Mutational analysis of a minibinder designed against Cas2

The starting design is a 93-residue minibinder that lays its third strand alongside a strand of its target, the bacterial CRISPR-associated endoribonuclease Cas2. All structures and binding effects described here are computed, and experiments would be needed to confirm them.

Target sequence: MTYIISYDIKKDKKRNKISKILEEYGQRLQYSVFICQVPKKELYNILLRMNPIIDKNTDSILIIPINLSKMEIIGTVKIDILTNNDNYIL

Starting design: SEAGRERFRRSFRRLEALIARIRAEATPSNEPEVLVILLMSPEYREALGLSPSGHVIWQLRLTERTLEELRAFAREMAAEFEGVSFVLAPIEN

The two are predicted to dock like this:
């Protein structure tokens, strides 16, 4: 399953830790926005690793499953999960 | 309709201004600017633009015509501004 994962983490050091975890599983699209193609079991592993870092009173994480086969890229950005894949042909 | 086209144009002027503001505030990296636009499924009633911090900061009501105009706008902006790309991501049910 493909997910857009975004986060709003107040403290810089915690935000950097979250960013490094997500880099293991996916690609950064924006400052605090990642795209990850992982099985649901791996998504749970990501959440387990992030949970002790976040401050649930001030921080937030958004996880949105997306339809990768209908995703469109306009511009020159390369998204690695689409390399050698039919999903980006428009 | 003229009223519908004017609302549509206002939405794109706001998105264009946001792109320009993000690029003016781009400080630490040479990384491309990628705008993530969520398409509300299953009927694609709305497009929602995400900020770099993942908040919805832009919205457009969709028809077949306005989705095509969004694509055309995205192509124009990606051509005009080096390093600007758009990811149109339909939400999975």
């Amino acid at each position: 399953m493909t997910y857009i994962i975004s986060y709003d983490i107040k403290k810089d050091k915690k935000r950097n830790k979250i960013s490094k975890i997500l880099e293991e599983y996916g690609q950064r699209l924006q400052y605090s926005v990642f795209i990850c193609q992982v099985p649901k079991k791996e998504l749970y592993n990501i959440l387990l690793r992030m949970n002790p870092i976040i401050d649930k009173n001030t921080d937030s994480i958004l996880i949105i499953p997306i339809n990768l086969s209908k995703m469109e890229i306009i511009g020159t950005v390369k998204i690695d999960i689409l390399t050698n894949n039919d999903n980006y042909i428009l | 309709s003229e009223a519908g086209r004017e609302r549509f144009r206002r939405s794109f002027r706001r998105l264009e201004a946001l792109i320009a503001r993000i690029r003016a505030e781009a400080t630490p990296s040479n990384e491309p600017e990628v705008l993530v636009i969520l398409l509300m499924s299953p009927e694609y009633r709305e497009a929602l633009g995400l900020s770099p911090s993942g908040h919805v900061i832009w919205q457009l009501r969709l028809t077949e015509r306005t989705l095509e105009e969004l694509r055309a706008f995205a192509r124009e902006m990606a051509a005009e501004f080096e390093g600007v790309s758009f990811v149109l991501a339909p939400i999975e049910n």

Binder F86, L88, P90 and E92 form backbone hydrogen bonds with target I74, E72, N67 and P65, respectively. Between them, binder V87, A89 and I91 rest against target M71, I66 and I64. The binder's third helix covers target I74, its first strand meets target L29, I64 and V77, and one of its loops reaches target D8 and S32. Each candidate carries one mutation of the template, the best design so far, and is compared with it.

The first candidate, A89R, underperforms the starting design by a wide margin in silico. The original alanine, in the binder's third strand, sits against target I66. With arginine, no reliable binding pose emerges, possibly because a long, charged side chain cannot fit where a methyl group did.

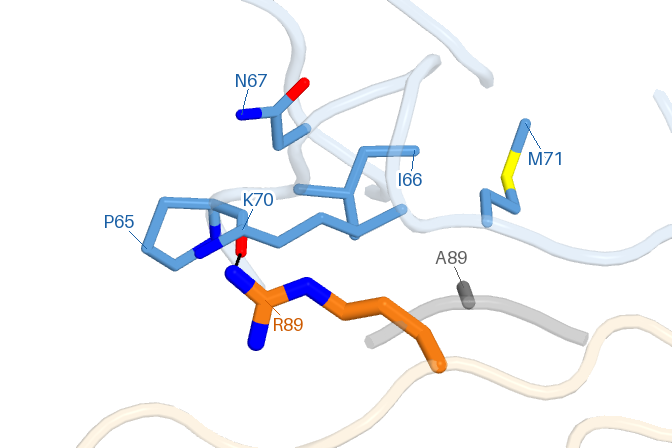
Binder mutation A89R beside target P65, I66, N67, K70 and M71, with the old side chain in gray, the new one in orange and target residues in blue. In every panel, a dashed line is a polar contact in that particular model; the text goes by what most predictions agree on, which may be fewer bonds.

A89Y is also predicted to weaken binding greatly. Tyrosine keeps the contact with target I66, reaches target N67, K70 and M71, and hydrogen bonds to the N67 backbone. However, the pose shifts, and binder V34 and V36 leave target L29. Together, these candidates suggest that position 89 needs a small side chain.

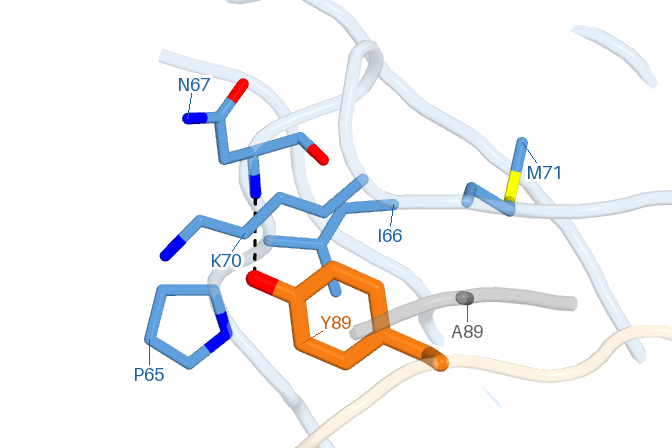
Binder mutation A89Y beside target P65, I66, N67, K70 and M71.

With M40R, the modelled interaction gets stronger. The loop methionine has no consistent target contact, whereas arginine forms a backbone hydrogen bond with target Q30. The binder also shifts: its V34 and V36 leave target L29, its L35 meets target I4 and I64, and its I37 meets target I4. The benefit may come from this rearranged hydrophobic packing as well as the new bond. M40R enters the template.

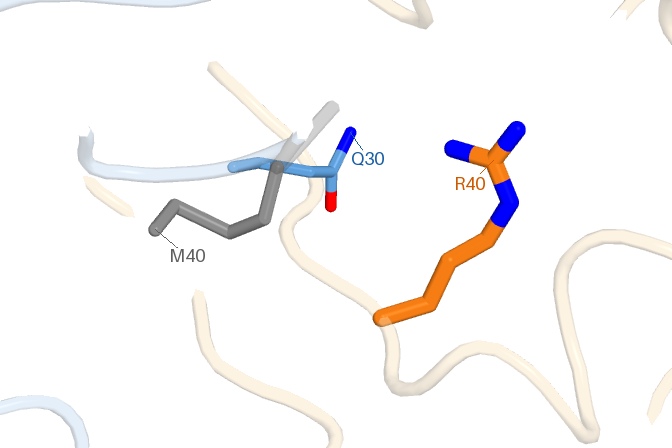
Binder mutation M40R near target Q30, with the old binder superimposed on the new pose.

G49R leaves predicted binding essentially unchanged and is not retained. Neither glycine nor arginine consistently touches the target from this loop position, and a new backbone hydrogen bond between binder L38 and target Q30 brings no evident advantage.

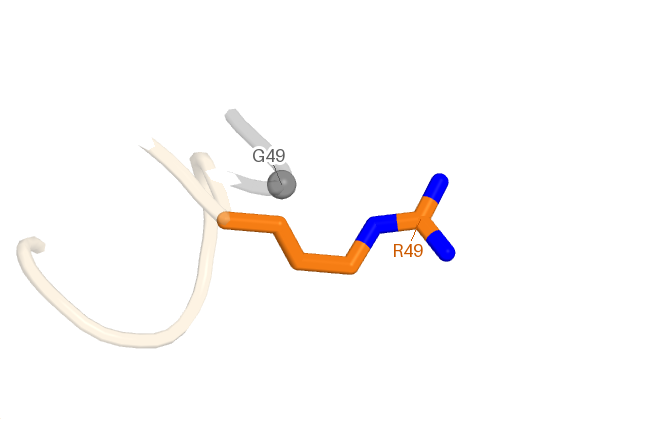
Binder mutation G49R, with no target residue close enough to draw.

I37L, in the first strand, performs about as well as the template in silico and is set aside. Leucine trades the isoleucine's packing against target I4 for a backbone hydrogen bond with target Q30, while binder R40 loses its own bond to that residue. These and other changes appear to balance.

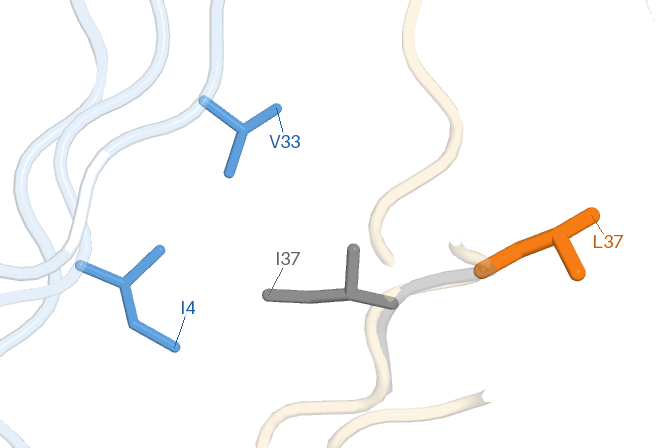
Binder mutation I37L with target I4 and V33.

Q59E is predicted to boost binding. Glutamine in the binder's second strand lies against target I64, but glutamate has no lasting target contact. Binder V34 now meets that isoleucine, binder L38 settles against target L29 and Q30, and binder L35 and I37 leave target I4. A charged group is poorly suited to a hydrophobic surface, so its withdrawal may let the first strand seat better. The template now carries M40R and Q59E.

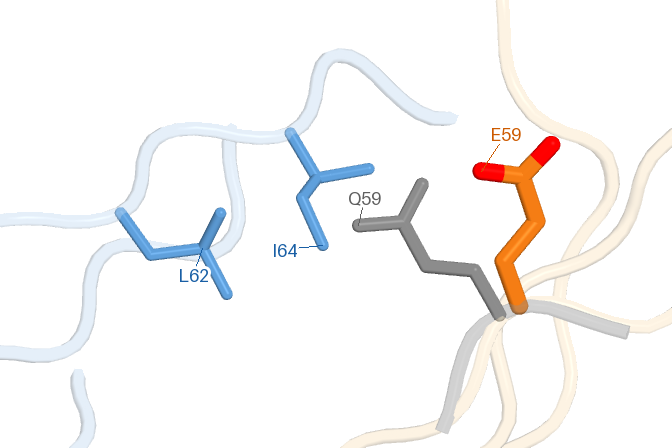
Binder mutation Q59E with target L62 and I64.

I57L underperforms this new template in silico. Isoleucine in the second strand rests on target L62, whereas leucine only grazes target I4 and S6, and binder E59 comes against target I64. The two side chains are equally large, so the position of the branch probably matters for the fit.

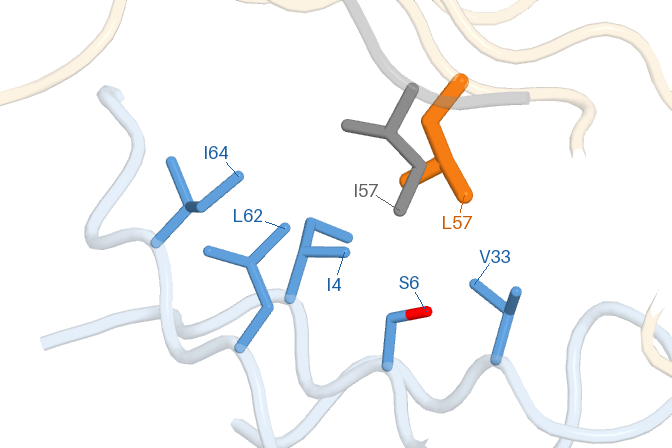
Binder mutation I57L among target I4, S6, V33, L62 and I64.

The modelled interaction holds steady with V87I. Both residues contact target M71 from the third strand, although binder R71 loses its contact with target I74. The extra carbon seems tolerated without being useful, and valine stays.

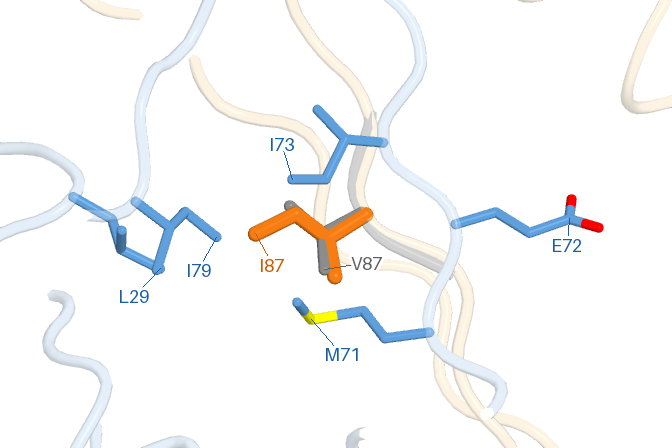
Binder mutation V87I among target L29, M71, E72, I73 and I79.

I37L, now made on the template containing Q59E, is predicted to diminish binding. Either side chain only brushes target Q30, so local contacts offer little explanation. Elsewhere, binder S53 gains a backbone hydrogen bond with target S32, but binder G54 loses one with target Q30, and binder R71 and A78 leave target I74. A previously neutral mutation can thus become costly in a different background.

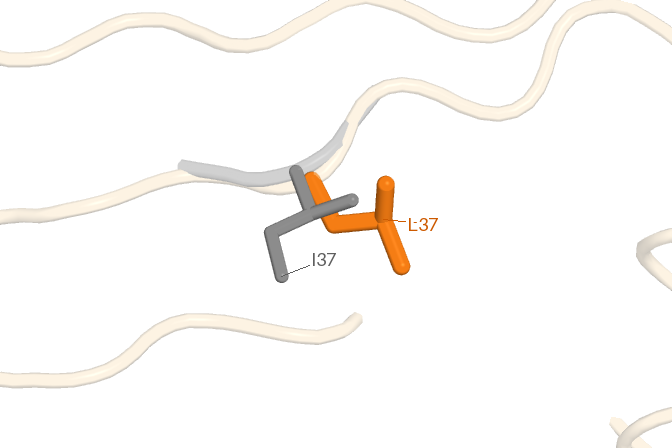
Binder mutation I37L, with no target residue near enough to show.

S53D has little net effect on predicted binding, and the template keeps serine. Aspartate preserves this loop's contact with target Y31 and adds a salt bridge to target R15, but it also lies close to the negatively charged target D8. Attraction and repulsion plausibly cancel.

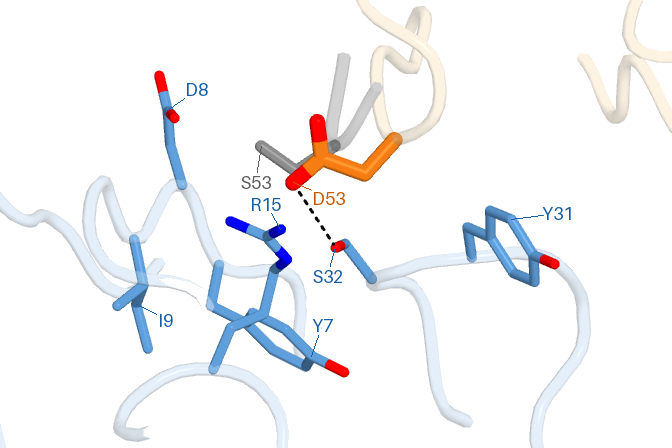
Binder mutation S53D among target Y7, D8, I9, R15, Y31 and S32.

With F81L, the modelled interaction gets weaker. Neither loop residue has a stable contact with the target, yet binder L38 loses target V77, and binder R71 and A78 lose target I74, despite new packing by binder V36 and F86. The effect appears indirect, perhaps through the support that phenylalanine gives the binder's own fold.

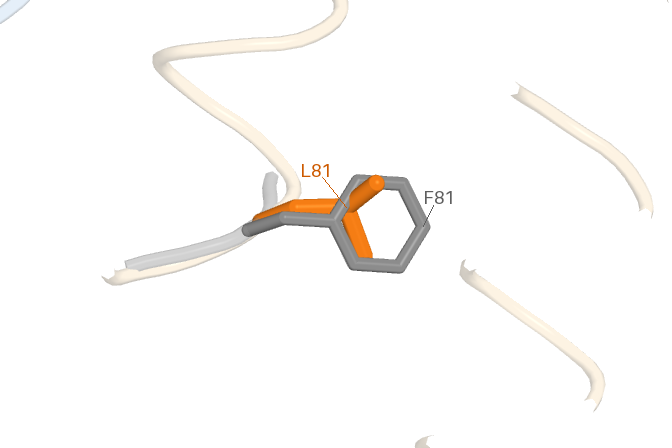
Binder mutation F81L, with no target residue within drawing range.

F86E is predicted to weaken binding. The third strand keeps its backbone hydrogen bond with target I74, while binder R71 stops touching that residue. Because the same loss is tolerated with V87I, a likelier cause is the carboxylate placed beside a hydrophobic part of the interface.

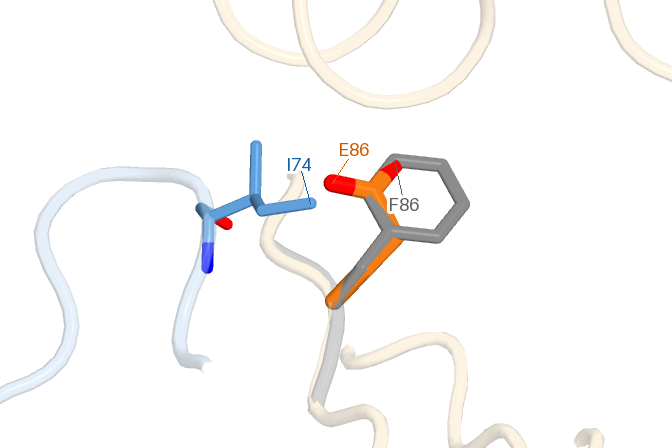
Binder mutation F86E beside target I74.

F86Y roughly matches the template in silico and is not carried forward. Tyrosine retains the backbone bond and adds packing against target I74, while binder A78 loses its contact there. Set beside F86E, this suggests that the position suits an aromatic ring better than a charge.

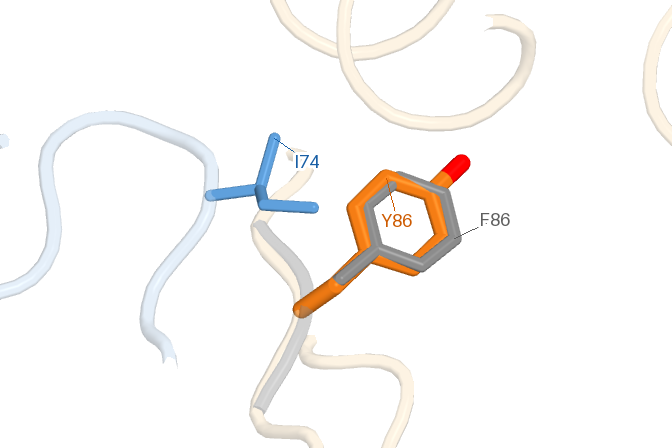
Binder mutation F86Y beside target I74.

P90L is predicted to diminish binding sharply. Leucine keeps the backbone hydrogen bond with target N67 and the packing against target N67 and K70, so these contacts do not explain the drop. Farther away, binder V34 and L38 lose the contacts gained with Q59E, and binder L35 and I37 return to target I4. Proline's rigid ring may shape the end of the third strand in a way that positions the whole binder.

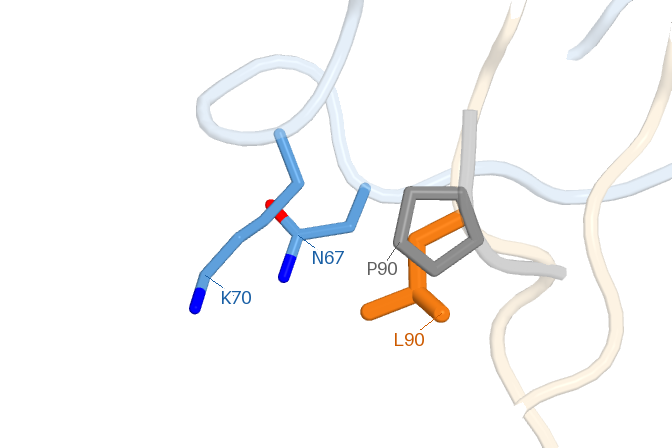
Binder mutation P90L with target N67 and K70.

E92K makes no appreciable difference to the modelled interaction, so glutamate remains. Near the binder's C terminus, lysine keeps the backbone hydrogen bond with target P65 and the packing against target M1, P65 and I66, but loses the contacts with target N67. Tolerance of a charge reversal suggests that backbone pairing and packing matter more here than charge.

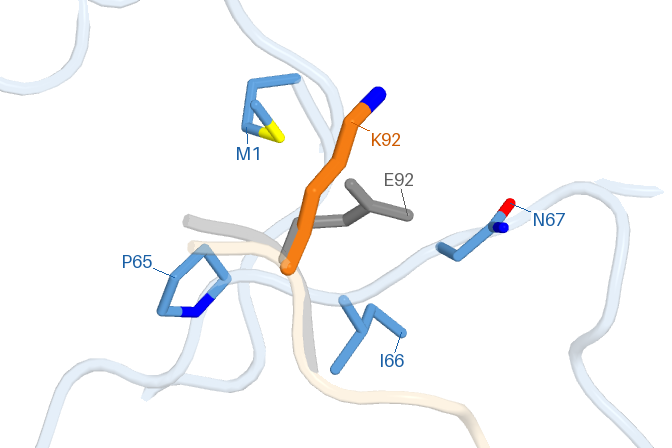
Binder mutation E92K with target M1, P65, I66 and N67.

I37R severely underperforms in silico. Although isoleucine makes only glancing contact with target Q30, the arginine candidate cannot be placed on the target with confidence. Given the milder effects of leucine, this position may need a hydrophobic side chain of suitable shape to keep the first strand in place.

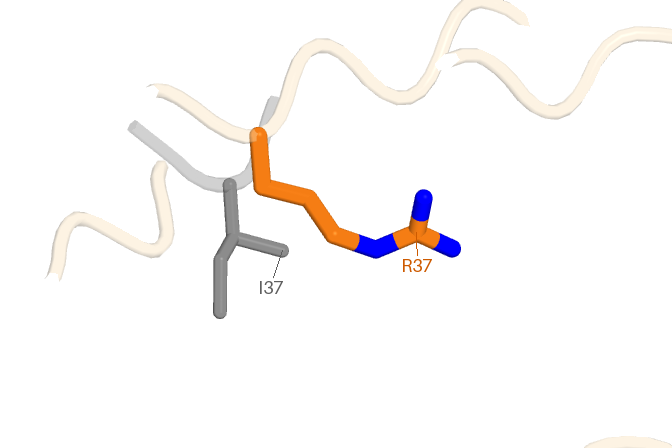
Binder mutation I37R, with no target residue close enough to include.

The modelled interaction gets weaker with H55R. The loop histidine hydrogen bonds to target S6 and nestles against target S6, Y7 and V33. Arginine keeps the S6 contacts and adds a hydrogen bond to target S60, but gives up target Y7 and V33, and the first strand reverts toward its earlier packing, as with P90L. The compact ring appears to fit this site better.

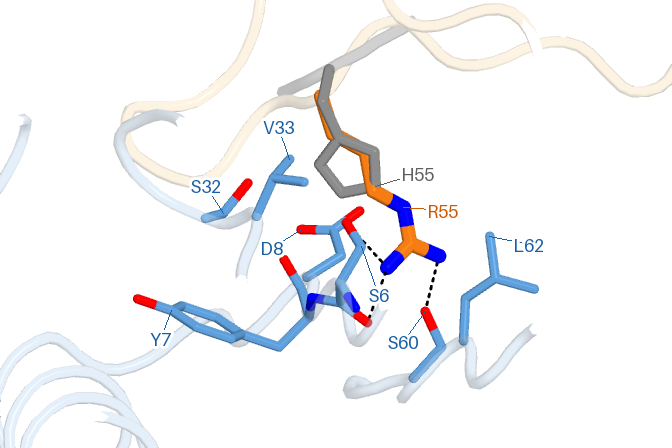
Binder mutation H55R among target S6, Y7, D8, S32, V33, S60 and L62.

R75G leaves predicted binding about level and is not adopted. Arginine in the third helix lies against target I74, which glycine scarcely reaches. Binder R71 also loses contact with that residue, while binder F86 gains it, perhaps compensating.

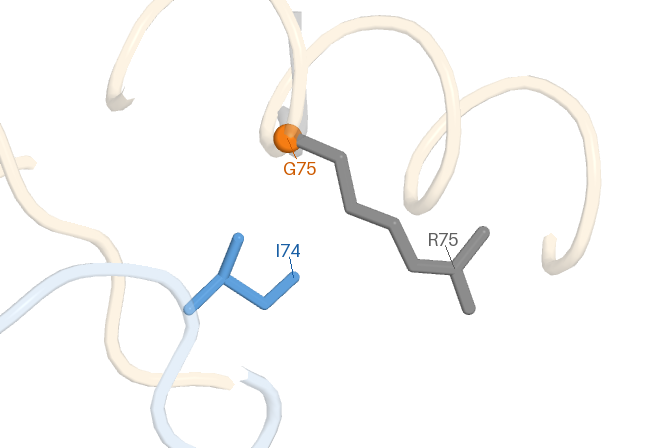
Binder mutation R75G beside target I74.

The best design overall carries M40R and Q59E. It far outperforms the starting design in silico, and its interface is predicted with confidence.

Final design: SEAGRERFRRSFRRLEALIARIRAEATPSNEPEVLVILLRSPEYREALGLSPSGHVIWELRLTERTLEELRAFAREMAAEFEGVSFVLAPIEN

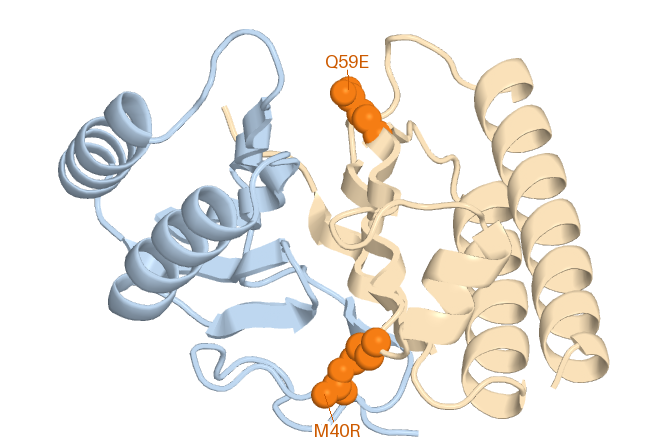
The final complex, with the target in pale blue, the binder in pale orange and the side chains that differ from the start as orange spheres.

The predictions favor a binder that pairs its backbone with target P65, N67, E72 and I74 and covers the neighboring hydrophobic side chains. Along this binder segment, they favor an aromatic residue at 86, valine or isoleucine at 87, a small residue at 89 and proline at 90. The third helix adds cover for target I74 and a salt bridge from binder R71 to target E72. Across the rest of the interface, the preferred arrangement puts hydrophobic binder V34, L38 and I57 against target I64, L29 and L62, respectively, and the ring of binder H55 against target S6, Y7 and V33.

Binder R40, E59, I37 and F81 are also favored despite little direct contact in the final model, probably because they influence the fold or its seating, whereas binder positions 49, 53, 75 and 92 tolerate the mutations tried. The changes to avoid in the binder, according to the predictions, are bulk at 89, arginine at 37 or 55, glutamate at 86, and leucine at 37, 57, 81 or 90 of the final design.